The binder covers a patch of helices and loops where arginines and lysines lie beside aromatic and methionine side chains. This surface belongs to a Listeria fleischmannii protein annotated as Bacteriocin-protection, YdeI or OmpD-Associated, and its partner is a 94-residue minibinder. Every structure and outcome here is computed, and none comes from an experiment.

Target sequence: MGEFKTKNGTKKRRTGMNPYINESNLTREIYPLPDDIHVLLKNYDVLEAYKRRPDFQKNDYIGWIGRAKRKETREKRINQMLTELKEGNKYMNMDYTEK

Starting binder: ELEFEVKSVEQISDNTLAVTYVNGFIELIVLFKGKIVKAIVDPEKVGDPDGDEDDEDYVIRKRLKDEDGNTLYLVVTIDKKTGELSVEVYDNNQ

Co-folded model of the target and the binder:
Amino acid sequence: MGEFKTKNGTKKRRTGMNPYINESNLTREIYPLPDDIHVLLKNYDVLEAYKRRPDFQKNDYIGWIGRAKRKETREKRINQMLTELKEGNKYMNMDYTEK
Amino acid sequence: ELEFEVKSVEQISDNTLAVTYVNGFIELIVLFKGKIVKAIVDPEKVGDPDGDEDDEDYVIRKRLKDEDGNTLYLVVTIDKKTGELSVEVYDNNQ
């Protein structure tokens, strides 16, 4: 009793911190939302658009941005996410329609 | 009308088979919510939209429709070092 910190027994793994993802909807690692991206979501007025995306899209964007090794690649990926959230009809260059 | 010769079949998850063909194509057969959905990928033509060489993996993302018109998103990750596949399937409801 009191072993609530077990990795796979009674709790989902808590290595990632994204307040907008329901961890029960995903079986994969959830990536932390970097502070600079969080600020950009707010400043570009797309945070509500981000919140409305399916959880897998939220996590995929962050993981994809985080895998960039060069700063210029990371910035391109952030800008693509921000643009797609602003326009609302794309996910990773594929057509997307909110339900 | 060419038929692809099967090289191997691998179960990737409870609901997904990967059929590798001799010509190198991989057919993904997904049982998702009671329906069979198929997609063919060419690993020689994989790449994300920006073609970024900085990535450790190849990622293929495909938008599919089932027979009822419901949208599915297929995400295939191919480890650059090993060639191992990881497949995720999502619908618009999450």

## Candidate 1

What happens if the binder's fifth strand gives up a charge through R63Q?

Prediction: Computed binding holds level, and the starting design stays. Like arginine, glutamine rests against target M94 and hydrogen-bonds to the backbone of target D95, so the charge seems dispensable.

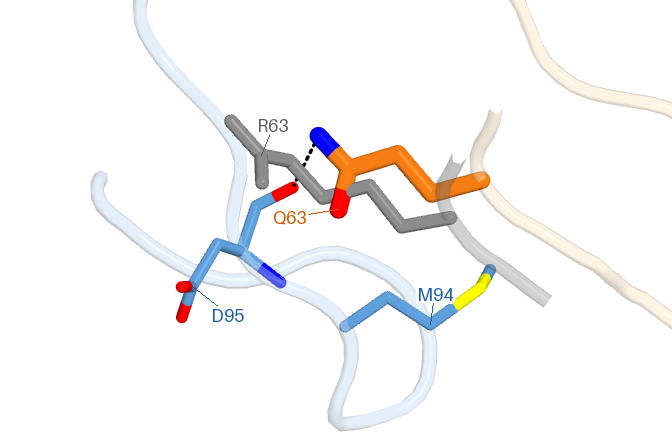
R63Q beside target M94 and D95, with the old side chain gray, the new one orange and target residues blue. These views use one predicted model apiece and draw its polar contacts as dashes; the text goes by what most predictions agree on, which may be fewer bonds.

## Candidate 2

How does N92D, an acid for an amide in the binder's tail, fare?

Prediction: Computed binding goes down, and the swap is dropped. Asparagine lay against target Y96. The variant cannot be placed reliably, so its contacts offer no explanation.

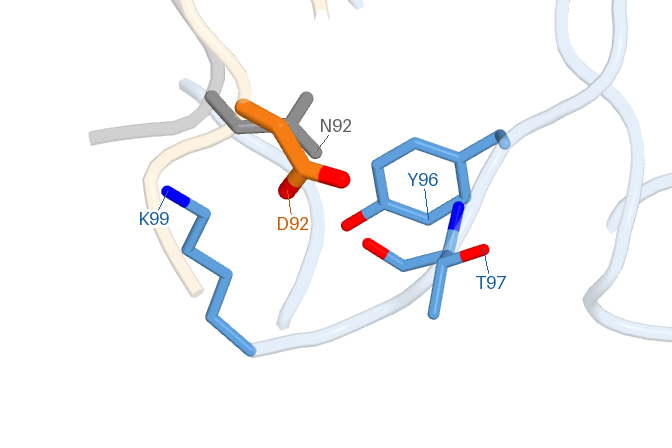
N92D, laid onto the earlier design's pose, with target Y96, T97 and K99.

## Candidate 3

What follows from the loop swaps E56D/N93E?

Prediction: Computed binding is essentially unchanged, and neither is kept. The shorter D56 still forms a salt bridge with target K69. Binder N93 only grazed target K99, and its replacement finds no lasting partner.

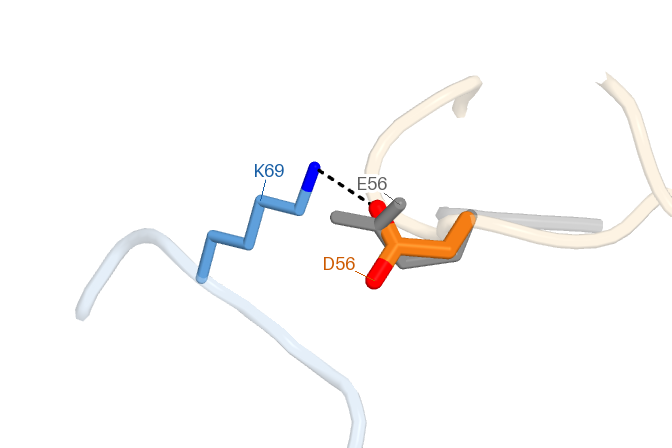
E56D with target K69.

## Candidate 4

What if P49N replaces a proline in a binder loop?

Prediction: Computed binding goes down sharply, so proline stays. It only brushed target N93, and the variant has no dependable placement. Contacts do not explain the loss, though proline's rigid ring may help shape this acidic loop.

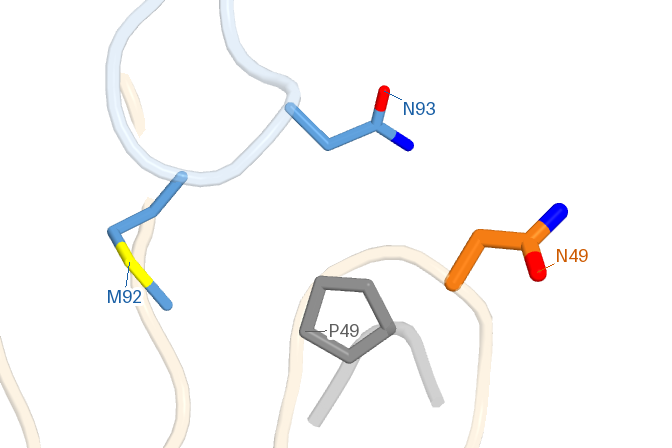
P49N, laid onto the earlier design's pose, with target M92 and N93.

## Candidate 5

What does T77Y do on the binder's sixth strand?

Prediction: Computed binding goes up greatly, making this the best design so far. Threonine had no consistent partner, whereas tyrosine lies against target R28 and hydrogen-bonds to it. The larger ring probably offers a surface suited to arginine's flat, charged end.

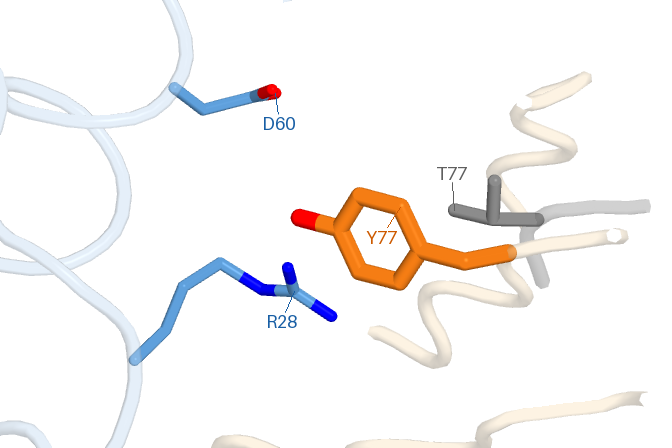
T77Y with target R28 and D60.

## Candidate 6

Where does D57E/V75H, on the fifth and sixth strands, take the design?

Prediction: The pair is predicted to strengthen binding, and both swaps join Y77. Glutamate reaches a salt bridge with target R28 that aspartate lacked, while binder E88 loses its own. Valine hardly met target Y91, but histidine hydrogen-bonds to it and nestles against target F56 and D60. Either swap could supply the gain.

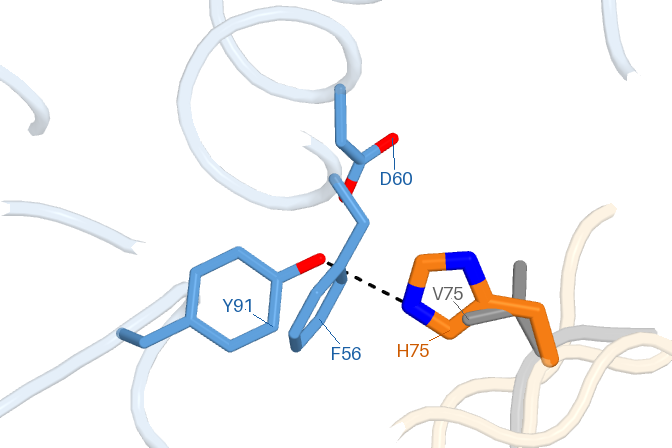
V75H with target F56, D60 and Y91.

## Candidate 7

How does a smaller polar side chain, H75N, compare?

Prediction: Computed binding goes far down, and histidine stays. Asparagine hydrogen-bonds to target D60 but gives up target F56 and Y91. The binder shifts, and its acidic loop loses salt bridges to target K76 and R77. Polarity alone seems insufficient here.

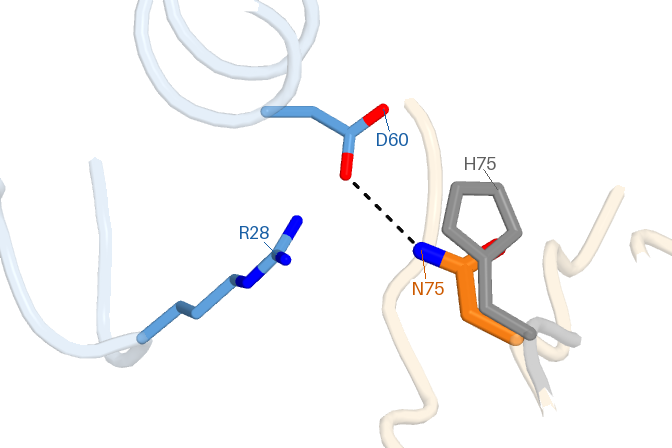
H75N with target R28 and D60, the old binder laid onto the new pose.

## Candidate 8

What comes of D55E/R63A, which lengthens a loop acid and trims a fifth-strand side chain?

Prediction: Computed binding goes up, and both swaps are carried forward. Binder E55 still leans on target R67, though without aspartate's salt bridge. Alanine keeps target M94 but lets go of target D95. These lost contacts do not explain the gain, and neither swap is tested alone.

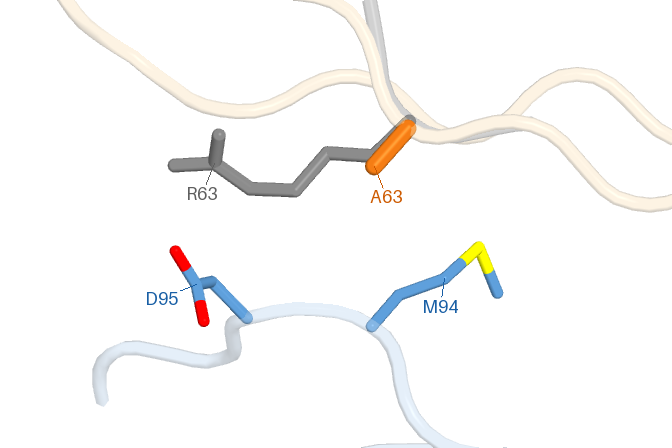
R63A with target M94 and D95.

## Candidate 9

How does the binder's acidic loop respond to E53Y/D54E?

Prediction: This candidate is predicted to weaken binding and is set aside. Tyrosine loses the salt bridge to target R77 and finds no steady substitute. Binder E54 stays against target K69 but lacks the backbone hydrogen bond to target R67. Either loss may matter.

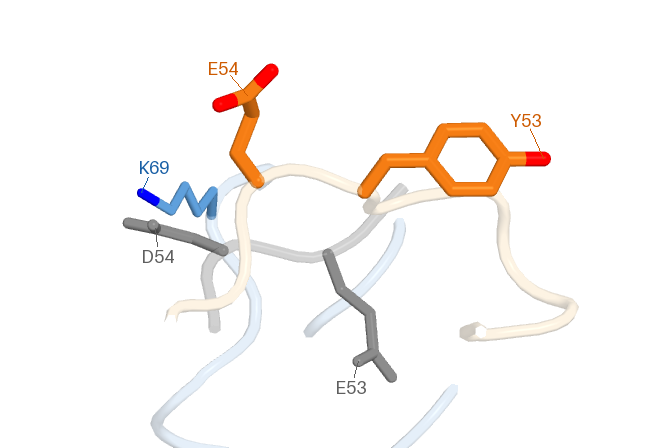
E53Y/D54E with target K69, the old binder laid onto the new pose.

## Candidate 10

What about E57R/Y90F, on the fifth and seventh strands?

Prediction: Computed binding goes down steeply, and neither is kept. Phenylalanine sits against target F56 as tyrosine did, while arginine puts a positive charge by target R28 where a salt bridge had been. Repulsion is the likelier cause, though the swaps are not separated and the acidic loop's contacts also rearrange.

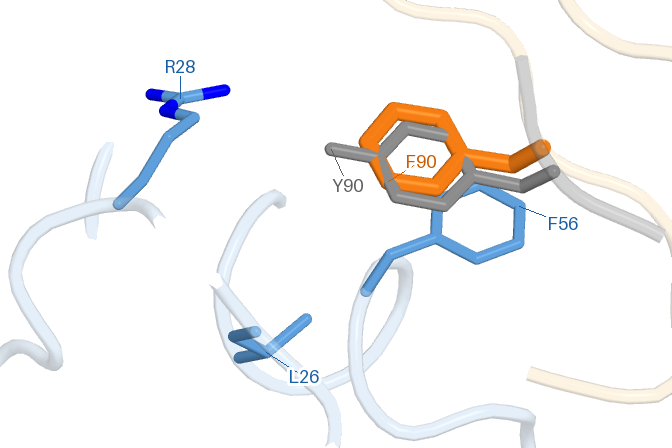
Y90F with target L26, R28 and F56.

## Candidate 11

What happens when H75R/Q94Y changes the sixth strand and the tail together?

Prediction: The swaps are predicted to weaken binding greatly and are discarded. Arginine pairs with target D60 but sits near the like charges of target R28 and R67, and histidine's aromatic contacts vanish. Position 94 leaves target P54 and D55 for R28 as the binder shifts. Both swaps may contribute.

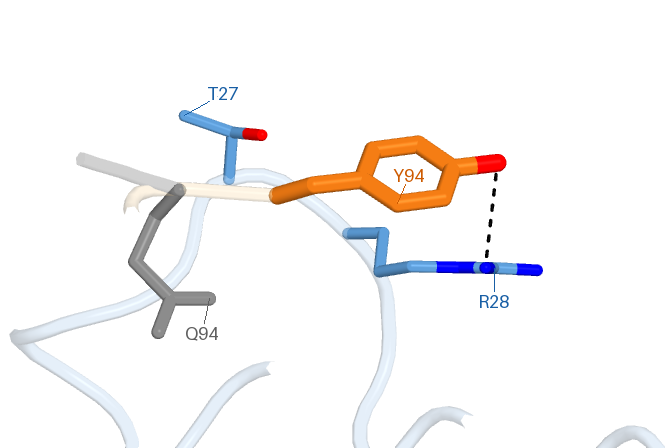
Q94Y with target T27 and R28, the old binder laid onto the new pose.

## Candidate 12

How does Y77V, which puts valine on the sixth strand, turn out?

Prediction: Computed binding goes down, so tyrosine remains. Valine generally suits strands, but here it scarcely reaches target R28, and binder E88 loses its hydrogen bond to target T27. This supports the idea that the ring's reach matters.

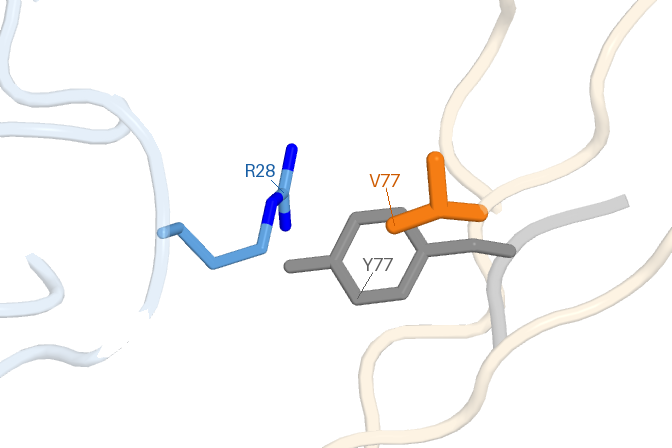
Y77V with target R28.

## Candidate 13

What does a ring on the seventh strand, E88Y, do?

Prediction: Computed binding stays about the same, and glutamate is retained. A hydrogen bond to target T27 gives way to packing against target R28, apparently an even trade.

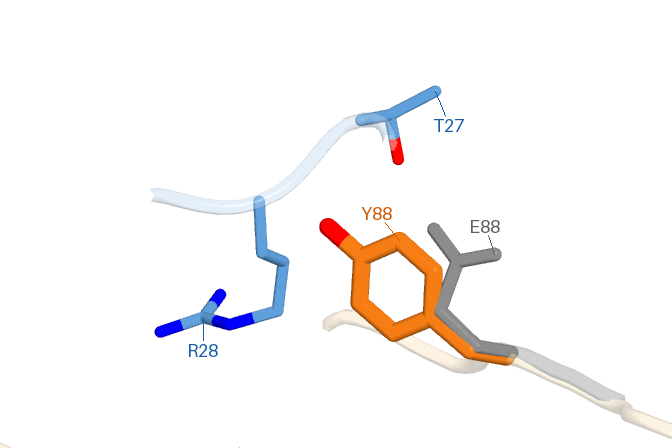
E88Y with target T27 and R28.

## Candidate 14

Where does D54Q/Y77I, in the acidic loop and sixth strand, lead?

Prediction: It is predicted to weaken binding, and the best design so far stands. Glutamine keeps target K69 but loses the backbone hydrogen bond to target R67. Isoleucine, like valine, only skims target R28. Each swap's share is unknown.

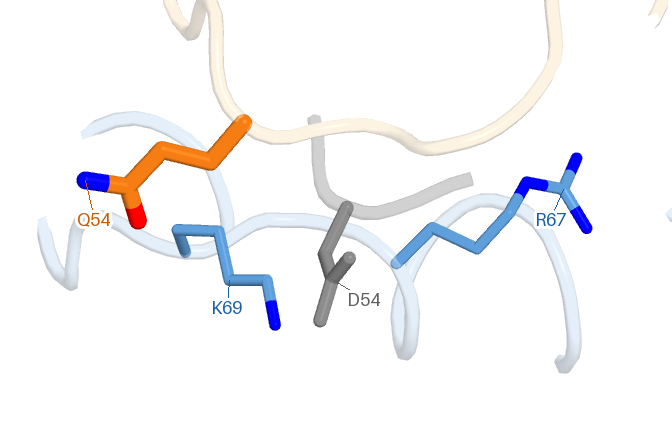
D54Q with target R67 and K69.

## Candidate 15

What if D52Y places a ring in the acidic loop?

Prediction: Computed binding goes down heavily, and aspartate stays. It fitted against target K69, R70 and T73 with backbone and side-chain hydrogen bonds. Tyrosine instead meets target W64, Q80 and N93 in a different binding arrangement, suggesting that the small acid anchors the loop.

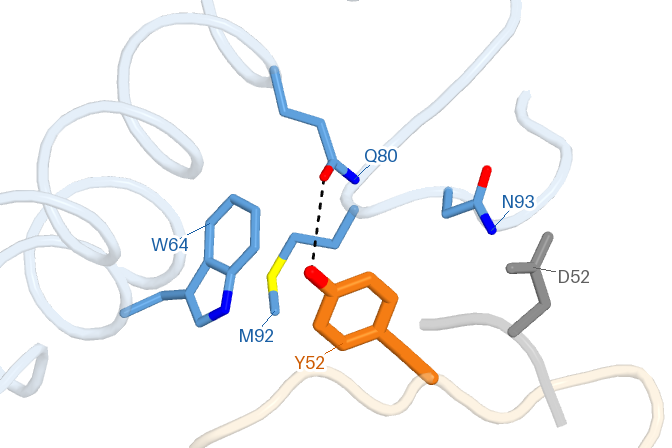
D52Y with target W64, Q80, M92 and N93, the old binder laid onto the new pose.

## Candidate 16

How does the hydrophobic swap H75L fare on the sixth strand?

Prediction: Leucine is predicted to weaken binding severely and is not adopted. It touches target D60 but loses target F56 and Y91, and the binder sits differently. Histidine may suit this spot because it combines a flat ring with hydrogen bonding.

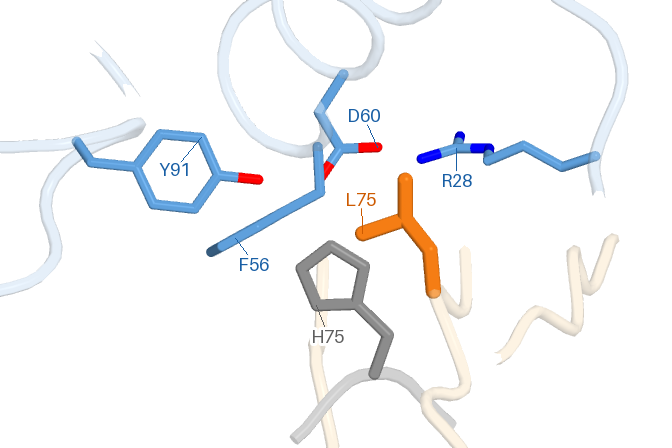
H75L with target R28, F56, D60 and Y91.

## Candidate 17

What results from K62Q/Y77I, on the fifth and sixth strands?

Prediction: Computed binding goes down by a wide margin, and both are dropped. Lysine only grazed target M94, while tyrosine rested on target R28. The variant's placement is too uncertain to read contacts from. Y77I cost less when paired with D54Q, so K62Q may contribute, but it is never tested alone.

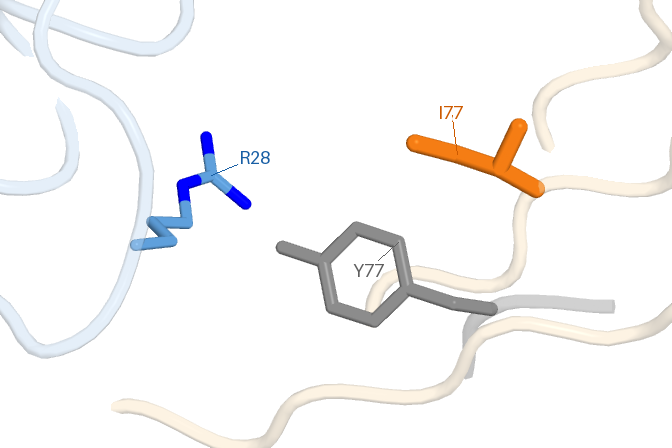
Y77I with target R28.

## What the target wants

The best design overall is candidate 8, which carries D55E/D57E/R63A/V75H/T77Y and is predicted to bind far more strongly than the start.

Final binder: ELEFEVKSVEQISDNTLAVTYVNGFIELIVLFKGKIVKAIVDPEKVGDPDGDEDEEEYVIRKALKDEDGNTLYLHVYIDKKTGELSVEVYDNNQ

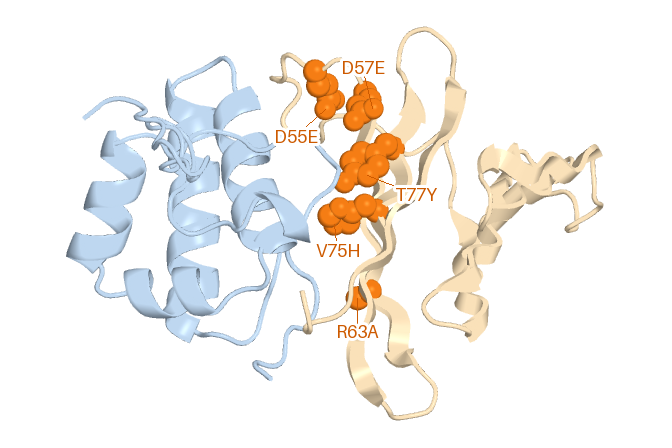
The whole final complex, with the target pale blue, the binder pale orange and side chains that differ from the start as orange spheres.

The predictions favor rings on the binder's sixth strand: histidine at 75 against target F56, D60 and Y91, and tyrosine at 77 against target R28. Binder Y73 and Y90 also cover target F56, and binder R61 pairs with target D60, though none of these is tested alone.

They also favor acids facing the target's positive charges. Binder E57 meets target R28, binder D48, D50 and E53 gather at target R77, and the compact binder D52 fits against target K69, R70 and T73. Proline at binder position 49 and asparagine at 92 appear worth keeping, whereas 63 and 88 tolerate the swaps tried.

The predictions disfavor asparagine or leucine at binder position 75, small branched side chains at 77 and a bulky ring at 52. On the less certain evidence of paired swaps, they also discourage arginine at 57 or 75 and replacing binder E53, D54 or K62.